The target was a type II toxin-antitoxin system HicB family antitoxin from Hyphomicrobiales.

Target sequence: MFYRYFATLQDDPDGGIIVTFDDVPEAITAGETREEALSNAREALALALRGILQAGRSLPQPVSSAGVPVALDADVAAKLALISAFRDSGITKSELARQLGKSENEARRLLDPDHPSKIGPLQDALRALGMEIEVAVRRAA

Starting minibinder sequence: MREKISKDEIKREIERIAKQNKAVRGAAEIFLSILSIKNSKRARELFVERMKERSPESVEELVKLVDRYLDQ

Predicted starting complex, target first:
């Protein structure tokens, strides 16, 4: 799964720019400039996807390619991926901790959407769940 | 008397509501994005409409909080 969704930018009649995502209706934001609107869009997308996971729903697939591509920060995408994979695995936090050779508190923090984690530990946890991260780098527009 | 809600205050209220009602925890995360659309009436209206359509009536308290924040 690629953690890149396409944003639609529309001029706001009252000034500024409105940003929506066809694939993530919950992700709505705005900005006074294009740069601000796109910066806000990255944050709104991350919050919406995190909220979807916390509601017990699966992450929406990024099937639309209309508009401006918005990529999540790598650590954010890895965190969302880990939470989703852990939920789908059905194992306990204690079992994940055991597989990683870490404490239960360390495993809990890796699975906490509000706790920042480094990419290395997130990759290790994903591998323990049978998942691997593949990275693509693109030129910014 | 100040009637404006600070950014930190609305965040705390959303978190409080989320703790009290597990069914709205996901919606509460989405409502935190509201902090970036204060200056857009159109985006505000769209956000509120979509949250009401996708979230049960159990999120009514969150919608009221968001409406109050956006109206200031």
């Amino acid at each position: 799964m690629f953690y890149r969704y396409f944003a639609t930018l529309q001029d706001d009649p009252d000034g500024g720019i409105i940003v929506t995502f066809d694939d993530v209706p919950e992700a709505i934001t705005a900005g006074e400039t294009r740069e601000e609107a796109l910066s806000n869009a990255r944050e709104a997308l991350a919050l919406a996807l995190r909220g979807i996971l916390q509601a017990g729903r699966s992450l929406p697939q990024p099937v639309s390619s209309a508009g401006v591509p918005v990529a999540l920060d790598a650590d954010v995408a890895a965190k969302l991926a880990l939470i989703s994979a852990f939920r789908d695995s059905g194992i306990t936090k204690s079992e994940l901790a055991r597989q990683l050779g870490k404490s239960e508190n360390e495993a809990r923090r890796l699975l906490d959407p509000d706790h920042p984690s480094k990419i290395g530990p997130l990759q290790d946890a994903l591998r323990a769940l049978g998942m691997e991260i593949e990275v693509a780098v693109r030129r910014a527009a | 008397m100040r009637e404006k809600i600070s950014k930190d205050e609305i965040k705390r209220e959303i978190e409080r509501i989320a703790k009290q009602n597990k069914a709205v925890r996901g919606a509460a995360e989405i409502f935190l994005s509201i902090l970036s659309i204060k200056n857009s009436k159109r985006a505000r209206e769209l956000f509120v409409e979509r949250m009401k359509e996708r979230s049960p009536e159990s999120v009514e308290e969150l919608v009221k909080l968001v409406d109050r924040y956006l109206d200031q």

All structures were generated by a model, and all effects on binding were predicted from them rather than measured.

## Mutant 1: A43Q/L46E

A43Q/L46E was flagged as probably binding far more loosely than the starting design, which remained the current lead. In binder helix 3, L46 had packed against target I28, while A43 had only grazed target I18, I28, T29 and A30. The mutant could not be placed reliably on the target. A larger polar group and a charge may have suited this mostly nonpolar strand surface poorly, but their effects were not separated.

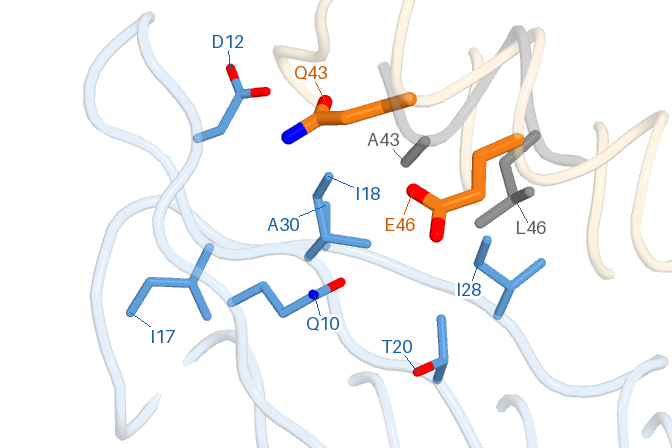
A43Q/L46E near target I18, I28 and A30, with old side chains in gray, new ones in orange and target residues in blue. These views use one predicted model apiece and draw its polar contacts as dashes; the text goes by what most predictions agree on, which may be fewer bonds.

## Mutant 2: A43F/R50Y

Per the model, A43F/R50Y probably lowered affinity for the target. Binder R50, also in helix 3, had hydrogen-bonded to the backbone of target P25 and lain against P25 and I28. No dependable binding mode emerged for the mutant. Crowding by phenylalanine and loss of the arginine contacts were both plausible causes.

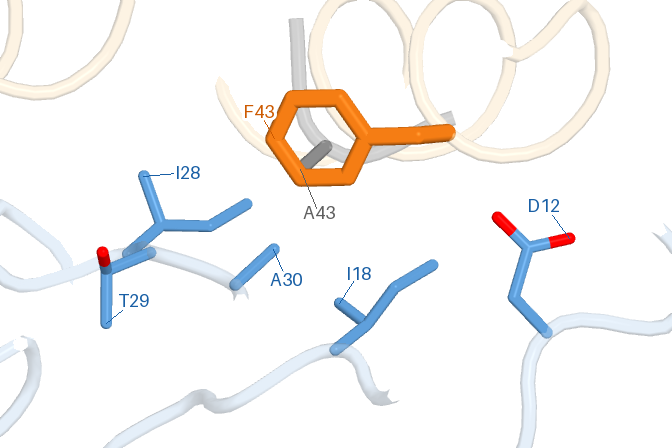
A43F beside target I18, I28, T29 and A30.

## Mutant 3: V59W

Introduced into the starting design, V59W was a large improvement for predicted binding, and this mutant became the current lead. Neither valine nor tryptophan at this helix 4 position made steady contact with the target. Elsewhere, binder E29 no longer sat close to the like-charged target D114. The larger side chain may have adjusted how the binder's helices packed, but its direct contacts did not explain the gain.

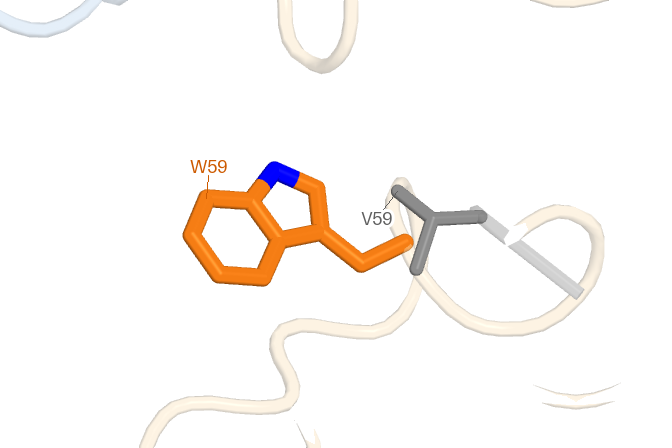
V59W, with no target residue near enough to be drawn.

## Mutant 4: K38S

Predicted binding worsened with K38S. The lysine, in a binder loop, had packed against target E32 and formed a salt bridge with it, whereas serine only brushed target A30. The neighboring binder N39 also lost its hydrogen bond to E32. New contacts, including a hydrogen bond from binder S40 to target D12, apparently did not make up for releasing this acidic residue.

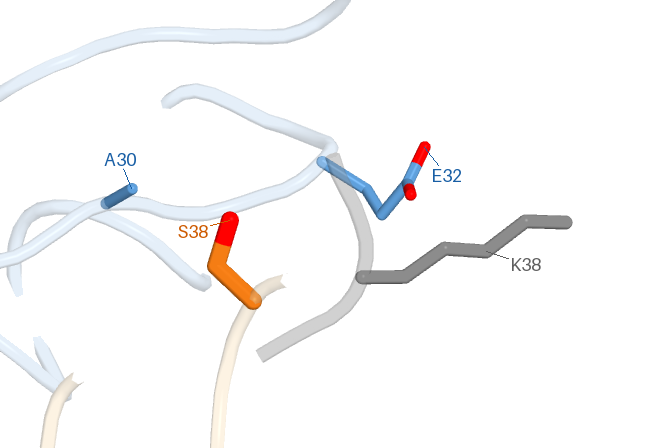
K38S with target A30 and E32.

## Mutant 5: R25F/K38Y

R25F/K38Y registered as probably a far weaker binder than the current lead. R25, in binder helix 2, had formed a salt bridge with target D114, and phenylalanine found no lasting partner. Binder Y38 rested on target A30 and G31 instead of pairing with E32. The loss of charge pairing at both sites was a likely cause, although the share of each mutation was unknown.

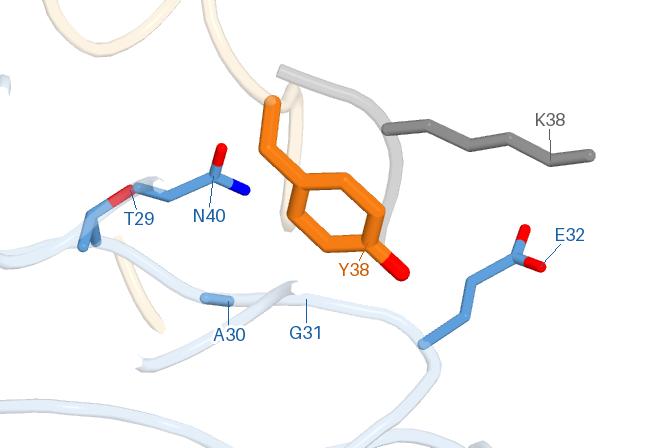
K38Y near target A30, G31 and E32, with the old binder laid onto the new pose.

## Mutant 6: E29Q

According to the model, E29Q probably did not alter affinity, and it was not carried forward. Binder E29, in helix 2, had packed against target L47 and formed a salt bridge with target R50. Glutamine kept the packing without the bridge, suggesting that a negative charge here brought little net benefit.

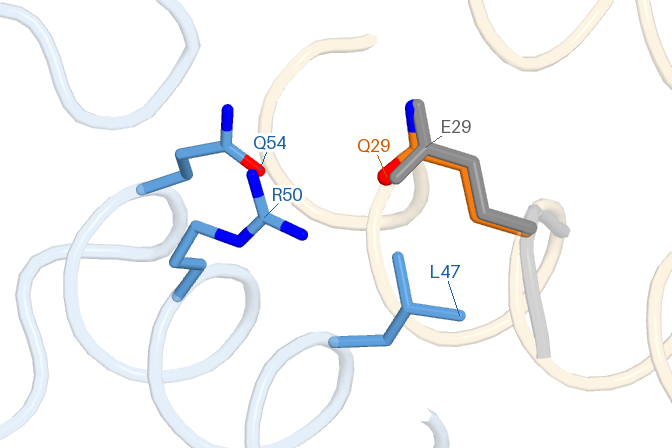
E29Q with target L47, R50 and Q54.

## Mutant 7: S33A/K38H

In the current lead, S33A/K38H was a large setback for predicted binding. Binder S33, in helix 2, had lightly touched target L47, while alanine made no steady contact. Binder H38 hydrogen-bonded to target N40 and the A30 backbone, but the links from binder positions 38 and 39 to target E32 disappeared. As with the other K38 replacements, losing the salt bridge may have been costly, though S33A could also have contributed.

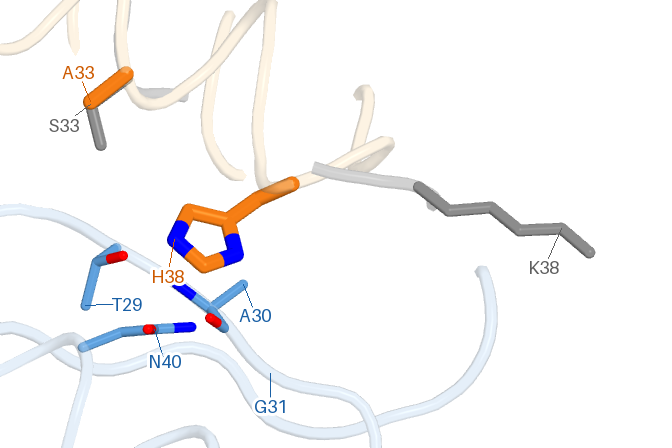
S33A/K38H near target T29, A30, G31 and N40, with the old binder laid onto the new pose.

## Mutant 8: E29R

Computed binding improved with E29R, which joined V59W in the current lead. Arginine preserved the packing against target L47 and exchanged the salt bridge to target R50 for one to target D114. Since neutral glutamine had made no evident difference, the gain probably came from a long, positive side chain reaching D114, more than from removal of the acid.

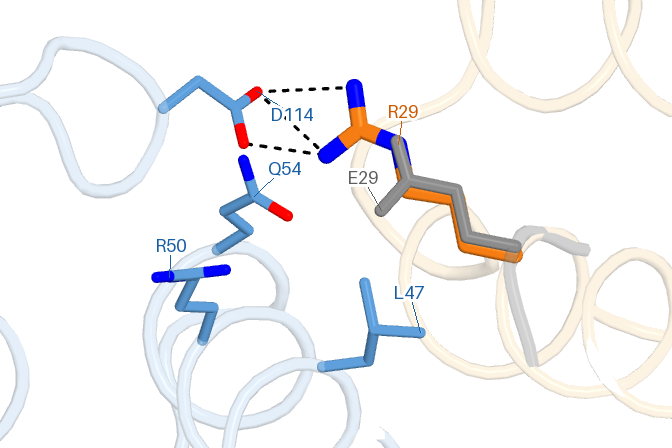
E29R with target L47, R50, Q54 and D114.

## Mutant 9: L46I

L46I was flagged as probably indistinguishable from the current lead and was not retained. Isoleucine maintained the contact with target I28 and also reached T20. Elsewhere, binder I30 traded target E26 and A48 for A44, and binder M51 met target E26. Position 46 thus appeared to accept either branched hydrophobic side chain.

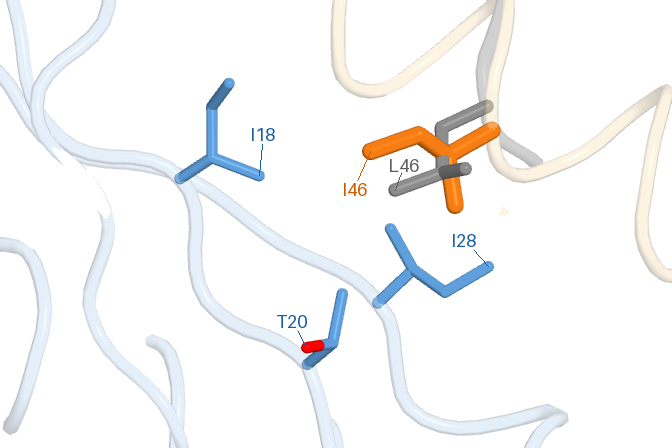
L46I with target I18, T20 and I28.

## Mutant 10: L46S

Per the model, L46S probably lowered affinity sharply. Serine made only glancing contact with target I28, against which leucine had packed. The changes elsewhere largely matched those of the tolerated L46I, pointing to lost hydrophobic coverage of I28 as the cause. The same reading fitted the earlier mutant containing L46E.

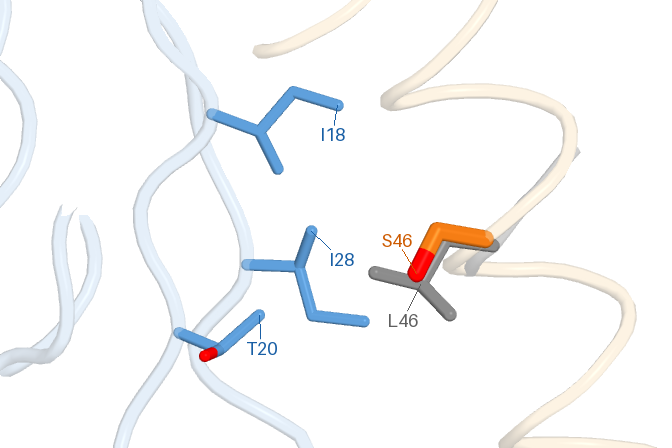
L46S with target I18, T20 and I28.

## Mutant 11: G26Q/R50S

Introduced together, G26Q/R50S were a major setback for modelled binding. In binder helix 2, Q26 replaced the faint contacts of glycine with packing against target L47, R50 and G51 and a hydrogen bond to D114. Binder S50 hydrogen-bonded to the backbone of target P25 and E26 but no longer reached I28, which binder F47 also released. The added polar contacts may not have compensated for uncovering I28, although neither mutation was tested alone.

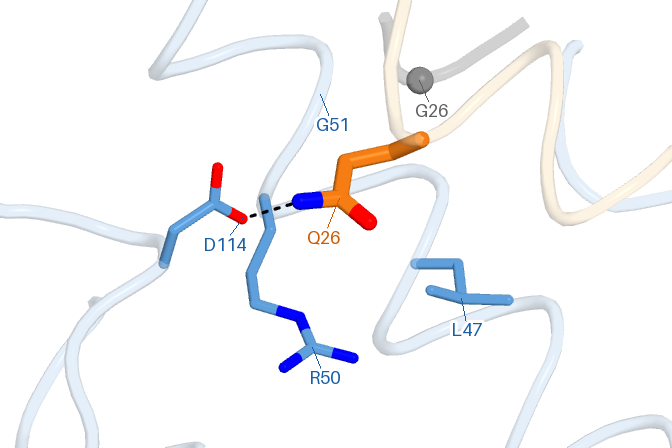
G26Q with target L47, R50, G51 and D114.

## Mutant 12: R50Y

Predicted binding worsened greatly with R50Y. Tyrosine lay against target E26, giving up the arginine's hydrogen bond to the P25 backbone and its packing against P25 and I28. The binder also shifted on the target, and binder I34 lost contact with target I28. A rigid ring apparently could not reproduce the fit of a flexible chain with a polar tip.

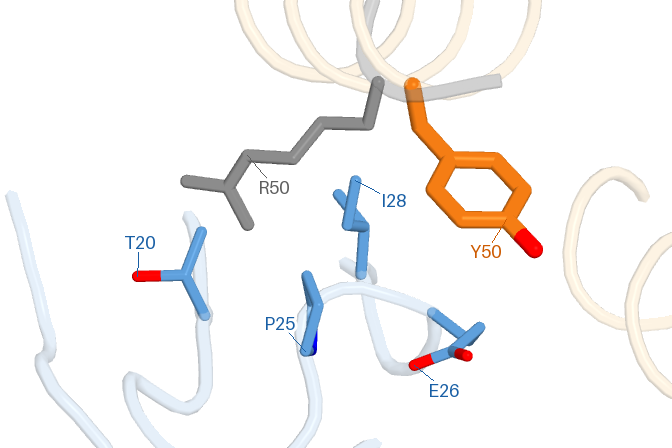
R50Y with target T20, P25, E26 and I28.

## Mutant 13: R50L

R50L came out as probably binding far more loosely than the current lead. The model found no reliable placement for this mutant, so its contacts could not be assigned. Leucine is shorter than arginine and has neither its charge nor its side-chain hydrogen-bond donors. Hydrophobicity alone therefore seemed insufficient beside target P25 and I28.

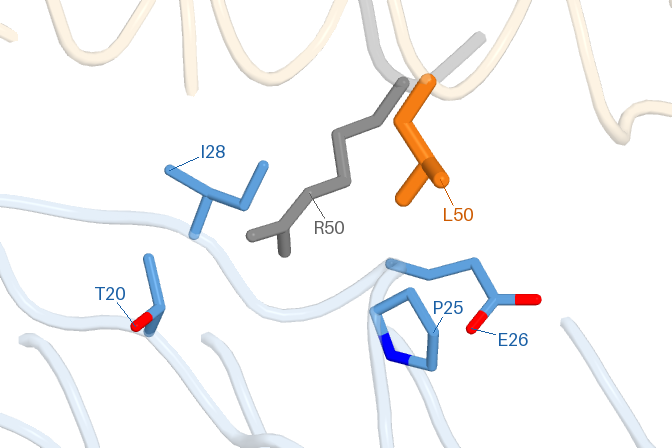
R50L with target T20, P25, E26 and I28.

## Mutant 14: I34L/R54M

The model indicated that I34L/R54M probably boosted affinity, and both mutations entered the current lead. In binder helix 2, residue 34 moved its packing from target I28 to T29. In helix 3, binder R54 had touched target P25 while lying near the like-charged target R57. Methionine kept the P25 contact, added E26 and removed that charge. Relief of repulsion was a plausible explanation, but the gain could be assigned only to the pair.

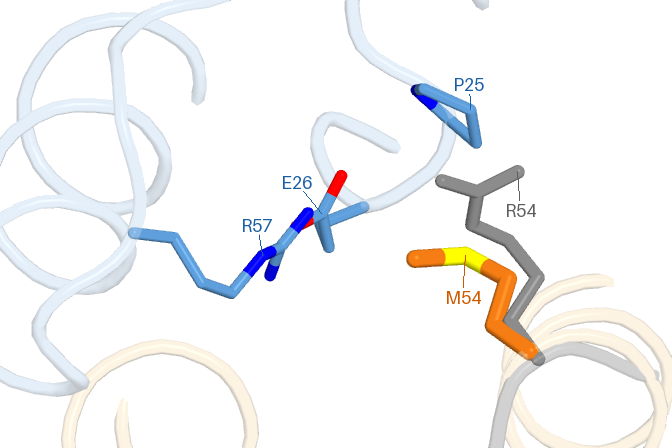
R54M with target P25, E26 and R57.

## Mutant 15: S33G/V66T

Added to this binder, S33G/V66T was a large setback for predicted binding. Neither original residue had contacted the target steadily. Binder G33 only skimmed target L47, and T66 in helix 4 stayed out of the interface. The binder nevertheless shifted, losing packing against target L47, T29 and A30 while gaining contacts elsewhere. Glycine may have destabilized helix 2, or threonine may have disturbed internal packing, but the contacts could not settle this.

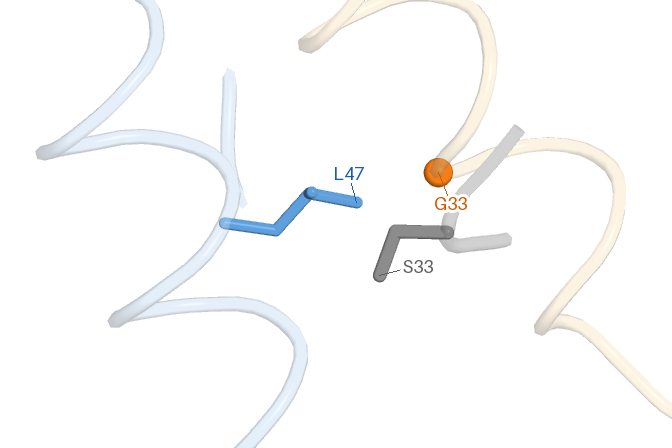
S33G near target L47, with the old binder laid onto the new pose.

## Mutant 16: K22P/I30V

Predicted binding held with K22P/I30V, and the current lead was unchanged. K22, in a binder loop, had packed against target Q54, whereas proline only brushed G51, Q54 and A55. In helix 2, binder V30 contacted target A48 in place of A44 and L47, and binder W59 now reached target E26. The smaller hydrophobic residue seemed adequate against the target helix, at least in this combination.

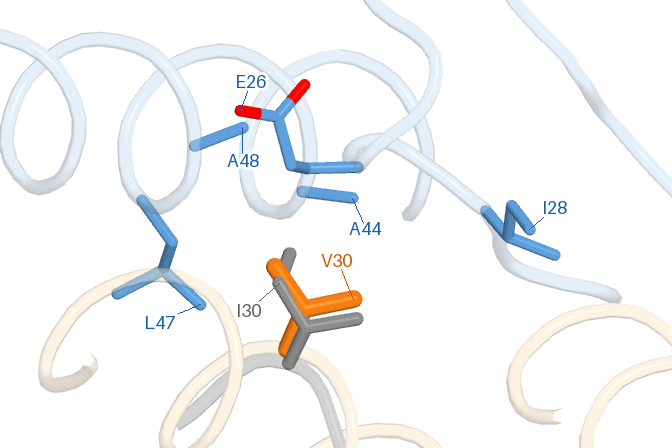
I30V near target A44, L47 and A48.

## Mutant 17: K22P

K22P alone was flagged as probably no different in binding from the current lead and was not adopted. Proline packed against target Q54 as lysine had, suggesting that this loop contact did not need a positive charge.

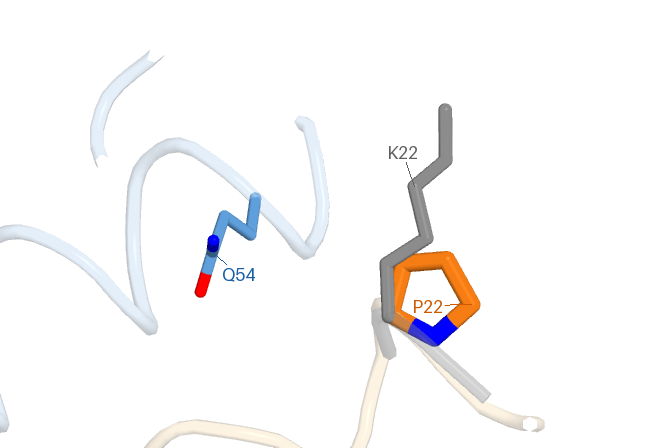
K22P with target Q54.

## Final design and target preferences

The best design was mutant 14, which carried E29R/I34L/R54M/V59W and was predicted to bind far better than the starting design.

Final sequence: MREKISKDEIKREIERIAKQNKAVRGAARIFLSLLSIKNSKRARELFVERMKEMSPESWEELVKLVDRYLDQ

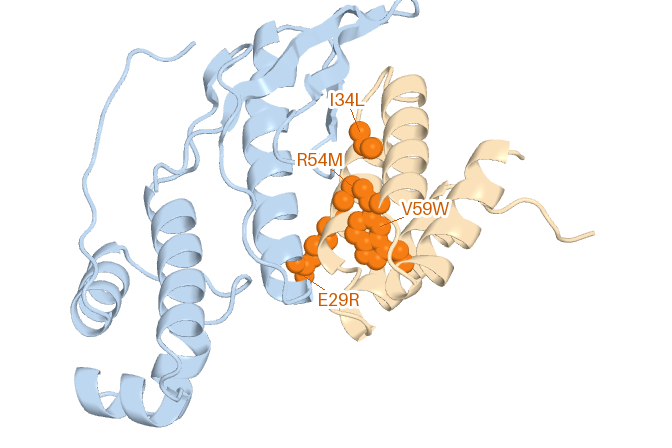
The final complex, with the target in pale blue, the binder in pale orange and the side chains of E29R/I34L/R54M/V59W as orange spheres.

The predictions favored a binder that covered target I28, as L46, F47 and R50 of helix 3 did in the confidently modelled final complex. Binder position 46 suited a hydrophobic residue such as leucine or isoleucine. Position 50 favored arginine over every alternative tried, although its hydrogen bond to target P25 was not among the final contacts. Around this patch, binder R42 lay against target D12 and I18, binder I30 against A44 and L47, and binder I37 against A30. Binder L34 and M54, favored as a pair, supplied uncharged packing against target T29, P25 and E26.

The predictions also favored positive side chains facing the target's acidic loop residues, with binder R25 and R29 at D114, and binder K38, supported by N39, at E32. Tryptophan was strongly preferred to valine at binder position 59, for reasons the contacts left unclear, while position 22 tolerated proline. The changes to avoid, on these predictions, were a small polar residue at binder position 46 and replacement of binder K38 or R50, even when new hydrogen bonds formed. Larger residues at binder positions 26 and 43, loss of R25 or S33, and V66T were disfavored only in paired mutations, so their individual effects remained uncertain.